# Fitting a minibinder to the C-terminal domain of glutathione S-transferase U14

The target was the C-terminal domain of glutathione S-transferase U14 from Arabidopsis thaliana. The site was a largely hydrophobic surface of helices and adjoining loops, which a 64-residue minibinder met mainly through its first and third helices. Every structure and binding effect described here was computed, not measured.

Target sequence: NAYDRASARFWAQYIDDKCFEAANALTGANNDEERIAATGKLTECLAILEETFQKSSKGLGFFGGETIGYLDIACAALLGPISVIEMFSADKFVREETTPGLIQWAVRFRAHEAVRPYMPTVEEVTEL

Starting binder: MAELKAAVRRFATTTAPGLVAYLSDDEIDDIIDEVARKHNGTDEEFLANVLAALPRKRAEKIAQ

## The end of helix 1

Versus the starting design, Thr14Arg with Thr15Ser was predicted to bind equally well. Binder Thr14 had hydrogen-bonded to the backbone of target Ala77 and touched Pro81. Arg14 instead formed a salt bridge with target Asp16 and took over binder Arg10's contacts with target Phe20 and Ala77. Ser15 kept threonine's hydrogen bonds but lost its packing, so gains and losses may have cancelled.

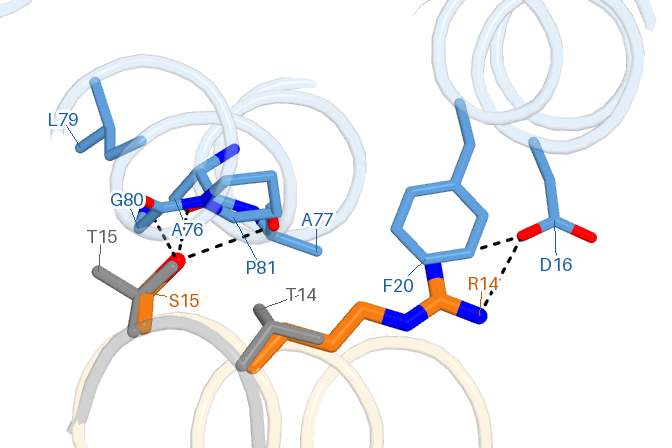
Thr14Arg and Thr15Ser near target Asp16, Phe20 and Ala77, with old side chains gray, new ones orange and target residues blue. Here and below, any dashes link polar atoms that lie close in one sampled model; the text counts only contacts that most of the models share.

The prediction for Thr15Lys was a large setback. Binder Thr15 had hydrogen-bonded to the backbone of target Ala76, Ala77 and Gly80, whereas the lysine candidate could not be placed reliably. A long, charged side chain probably could not fit where the small hydroxyl had sat.

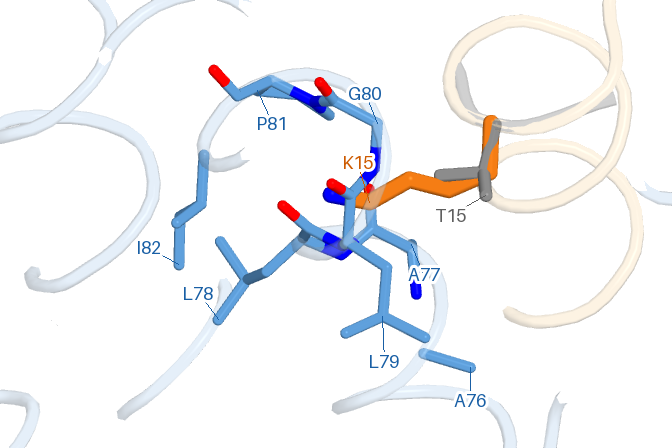
Thr15Lys laid onto the earlier design's pose, beside target Ala76, Ala77 and Gly80.

The computed outcome of Thr14Ser with Ala52Arg was no real change in binding. Serine preserved the hydroxyl, its bond to target Ala77 and the contact with Pro81. On binder helix 3, residue 52 only grazed target Tyr118 in either form.

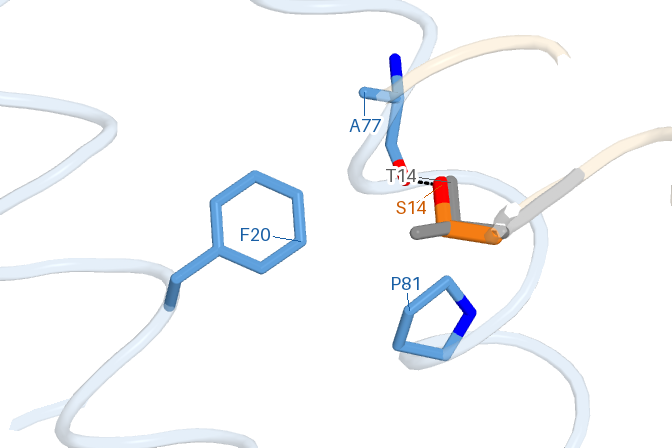
Thr14Ser beside target Phe20, Ala77 and Pro81.

The Thr15Ser candidate's predicted binding paralleled that of the starting design, still the best so far. Removing threonine's methyl group gave up packing against target Leu79, Gly80 and Met119 but left the backbone hydrogen bonds, suggesting that the hydroxyl mattered more.

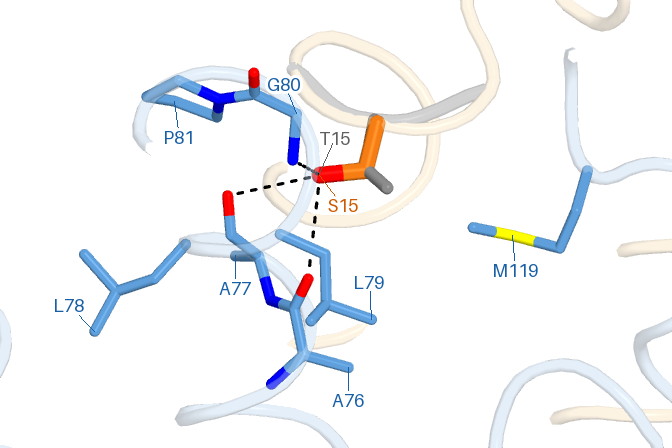
Thr15Ser among target Ala76, Ala77, Gly80 and Met119.

After Thr15Ser with Pro55Asp, the binder was expected to bind tighter, and both edits were carried forward. On helix 3, Pro55 had hardly reached target Tyr118, whereas Asp55 rested against it, as did binder Ala16 now. Since Thr15Ser alone had been neutral, Pro55Asp probably made the difference, perhaps by relieving the helix of a proline.

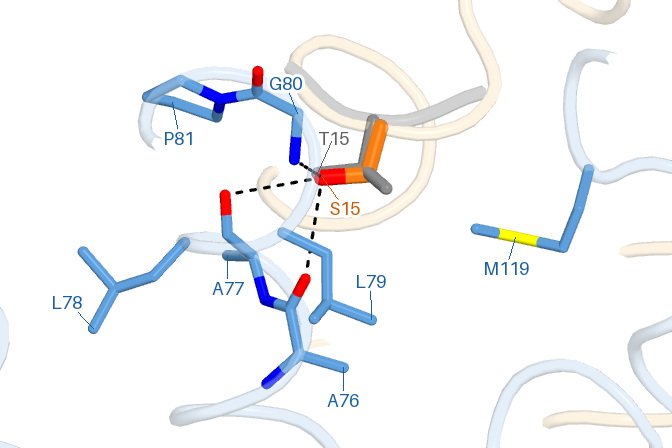
Thr15Ser with target Ala76, Ala77, Leu79 and Gly80.

Versus the best design so far, Ser15Thr with Asn40Asp bound about as well in the prediction. Threonine recovered its packing against target Leu79, Gly80 and Met119 without evident benefit. Binder loop residue 40 made no lasting target contact before or after.

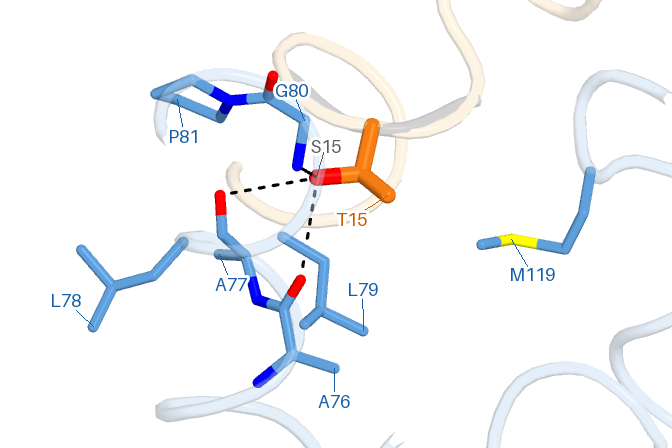
Ser15Thr beside target Leu79, Gly80 and Met119.

Glu3Ala with Thr14Arg amounted to a predicted improvement, and both edits were kept. Near the start of helix 1, Ala3 retained glutamate's contact with target Tyr70 but not with target Arg9. Arg14 exchanged the hydrogen bond to target Ala77 for a salt bridge with Asp16, lying along Phe20, Ala77 and Pro81. Its long stem and charged tip plausibly suited that mixed surface. Still, Thr14Arg had brought no gain in the first candidate, and neither edit was tried alone, so the credit remained uncertain.

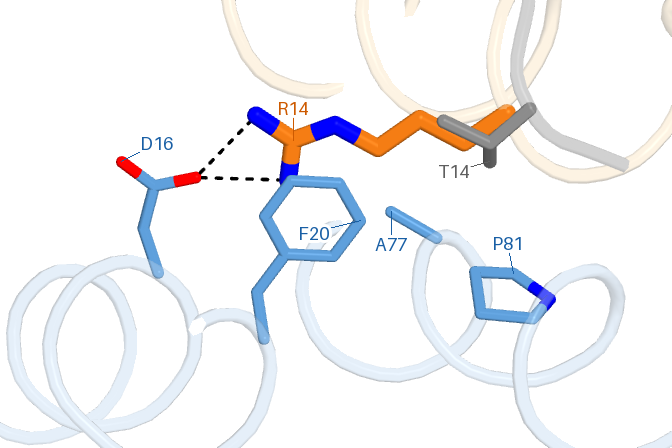
Thr14Arg beside target Asp16, Phe20, Ala77 and Pro81.

## Helix 3 and the target's loops

The modelled outcome of Glu44Phe with Leu47Phe was essentially unchanged binding. Phe44 gave up glutamate's hydrogen bonds to target Ile68 and His112, but still touched both and reached Ala114. Phe47 added target Val115 to leucine's contacts with Ile68, Ile73 and Phe109. The larger hydrophobic surface may have offset the lost bonds and some packing lost elsewhere.

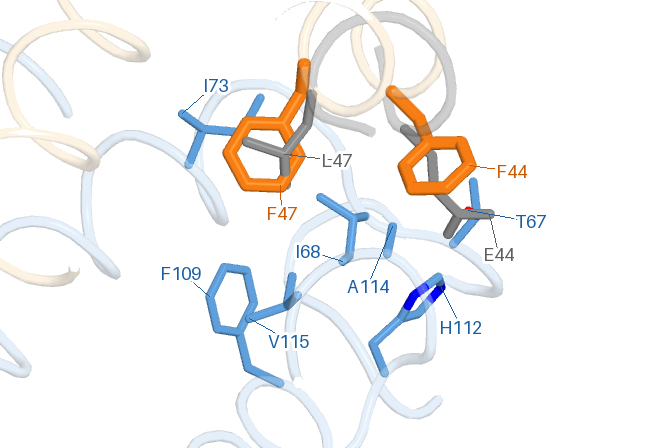
Glu44Phe and Leu47Phe among target Ile68, Phe109, His112 and Val115.

## Where helix 1 meets the following loop

The predicted binding of the candidate with Ser15Leu and Pro17Leu fell far below that of the best design so far. Leu15 touched target Leu79, Met119 and Pro120 but could not make serine's hydrogen bonds. In the binder loop, Leu17 settled against target Leu128, which proline had only brushed. The missing hydroxyl was a likely cause, although removing proline could also have loosened the loop.

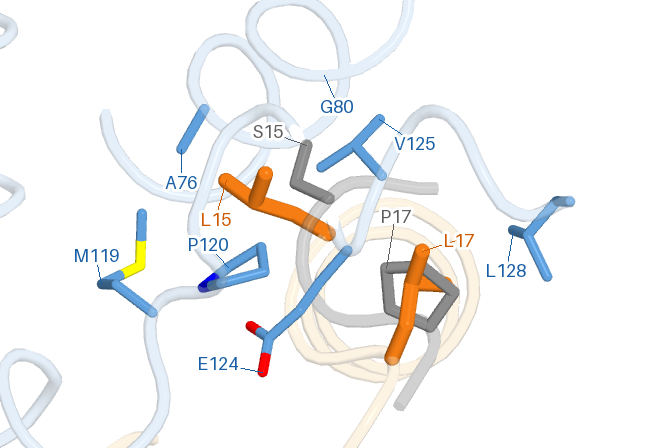
Ser15Leu and Pro17Leu near target Met119, Pro120 and Leu128.

After Arg14Tyr with Ser15Ile, the binder was expected to bind much more loosely. Tyr14 lay against target Phe20 and Pro81 without the salt bridge to Asp16, while Ile15 touched target Ala76 and Met119 without bonding to the backbone. Packing apparently could not replace these polar interactions, though each edit's share was unknown.

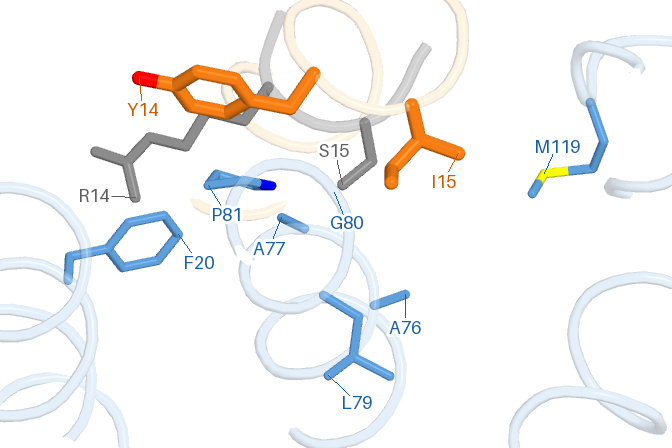
Arg14Tyr and Ser15Ile near target Phe20, Ala76, Pro81 and Met119.

## The flanks, from target Tyr118 to Asp16

Versus the best design so far, Leu19Ile with Asp55Trp was computed to bind equally well. Both binder positions contacted target Tyr118 before and after, suggesting that this ring accepted varied partners. Elsewhere, binder Ala48 reached target Ala114, and binder Arg14 lost its salt bridge.

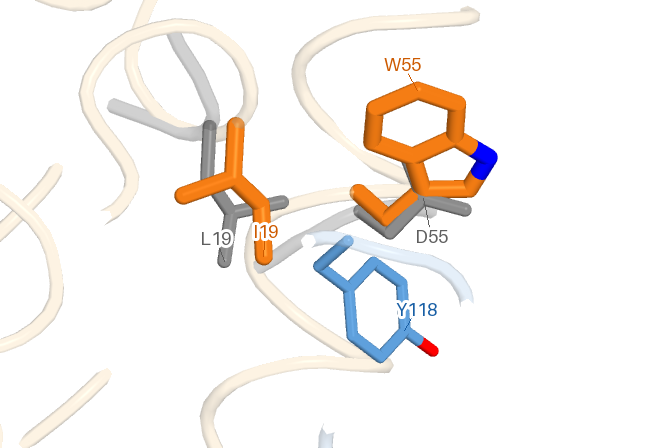
Leu19Ile and Asp55Trp beside target Tyr118.

For Arg10Asn with Glu44Met, the prediction was a neutral change. On helix 1, Asn10 replaced a salt bridge to target Asp16 with a hydrogen bond. Met44 stayed against target Ile68 and His112 without glutamate's hydrogen bonds, another sign that those bonds were dispensable.

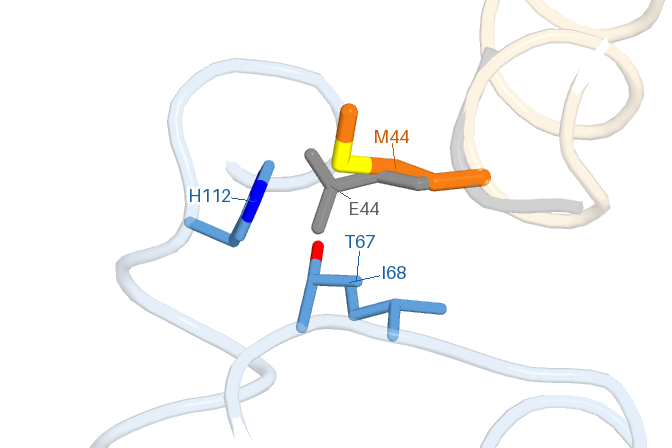
Glu44Met beside target Thr67, Ile68 and His112.

## Along helix 1

The outcome of Arg14Pro with Ala52Ser was a large loss of predicted binding. Pro14 kept only the contact with target Pro81, and neighbouring binder Ser15 lost its hydrogen bonds to the target backbone. Residue 52 still only skimmed target Tyr118, so the likelier explanation was that proline distorted the helix end and displaced the serine.

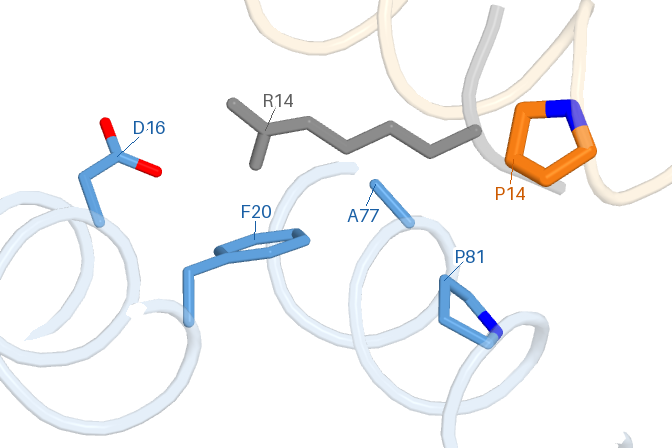
Arg14Pro with target Asp16, Phe20, Ala77 and Pro81.

The candidate with Arg14Lys and Leu19His underperformed the best design so far in modelled binding. Despite its positive charge, Lys14 touched only target Pro81, losing Asp16, Phe20 and Ala77. His19 remained against target Tyr118. Either lysine's shorter reach or histidine's greater polarity could have contributed.

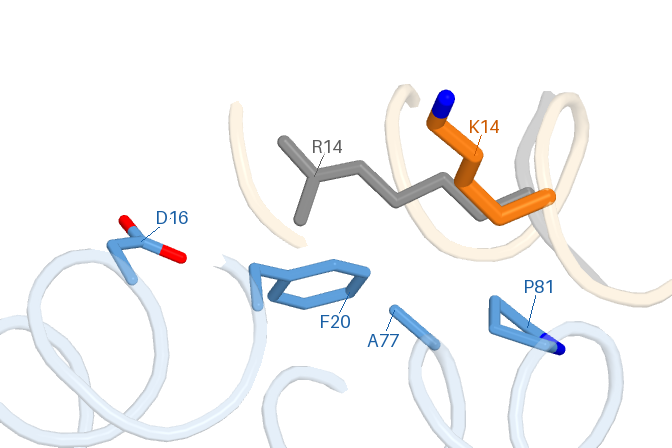
Arg14Lys near target Asp16, Phe20, Ala77 and Pro81.

After Ala2Pro, the binder was predicted to bind tighter, and the edit was carried forward. Neither residue made a stable target contact, so the contacts did not explain the gain. Proline often suits a helix's first turn and may have steadied this one.

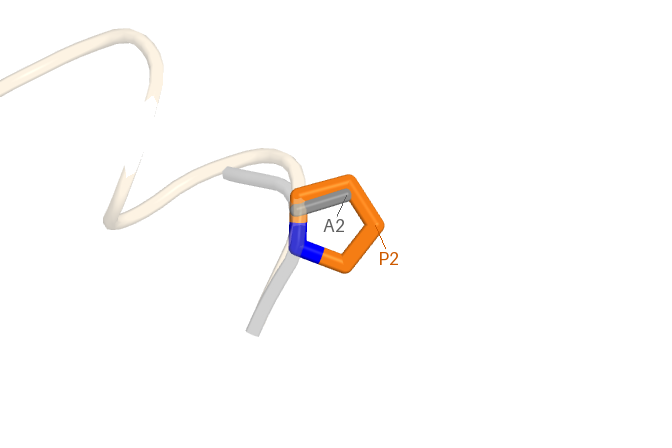
Ala2Pro, with no target residue close enough to be drawn.

Versus this new best design, Ser15Thr was predicted to bind about equally, so serine stayed. Threonine kept the backbone hydrogen bonds and added packing against target Leu79, Gly80 and Met119, while binder Ala16 lost touch with target Tyr118.

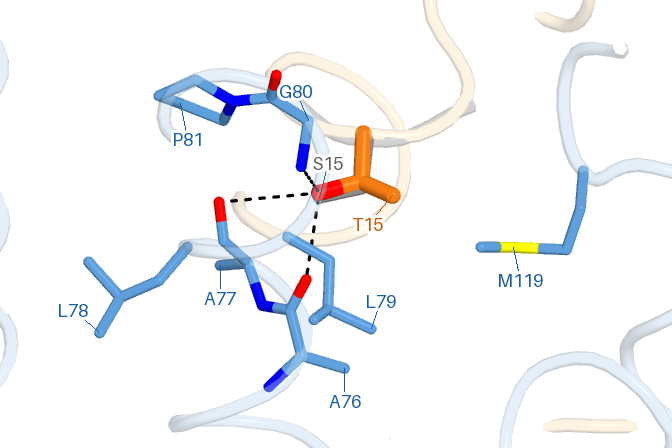
Ser15Thr among target Ala76, Ala77, Gly80 and Met119.

## The whole interface

The best design overall carried Ala2Pro, Glu3Ala, Thr14Arg, Thr15Ser and Pro55Asp. It was predicted to bind far better than the start, with a confidently modelled interface.

Final binder: MPALKAAVRRFATRSAPGLVAYLSDDEIDDIIDEVARKHNGTDEEFLANVLAALDRKRAEKIAQ

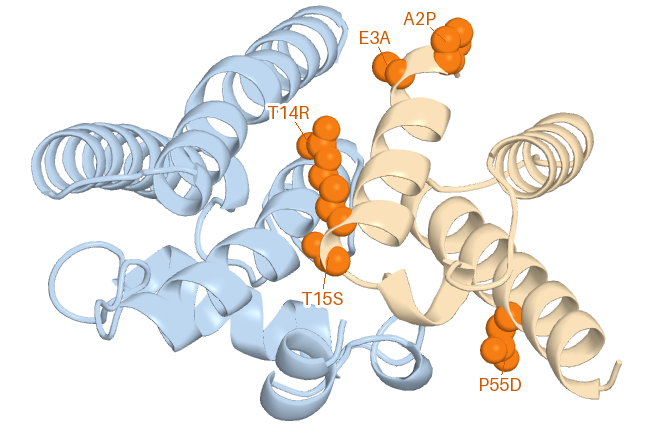
The final complex, with the target pale blue, the binder pale orange and side chains that differ from the start as orange spheres.

The predictions most clearly favored serine or threonine at binder position 15, hydrogen-bonded to the backbone of target Ala76, Ala77 and Gly80. They also favored Arg14, reaching across target Phe20 to Asp16, when it came together with Ala3. Aspartate in place of proline at 55, against target Tyr118, and proline at 2 were favored as well.

The hydrophobic middle of the interface rested on binder Leu4, Ala7, Val8, Phe11, Leu47 and Leu51, facing target residues including Tyr70, Ile73, Phe109, Val115 and Met119. Of these binder positions only 47 was varied, so their importance was inferred from the structure. In paired edits, position 10 tolerated asparagine, 19 isoleucine, 44 phenylalanine or methionine, 47 phenylalanine and 55 tryptophan.

The predictions argued against lysine at 15 and against pairing Lys14 with His19. Leucine or isoleucine at 15 and proline or tyrosine at 14 also looked worth avoiding, although each was tried only alongside another edit.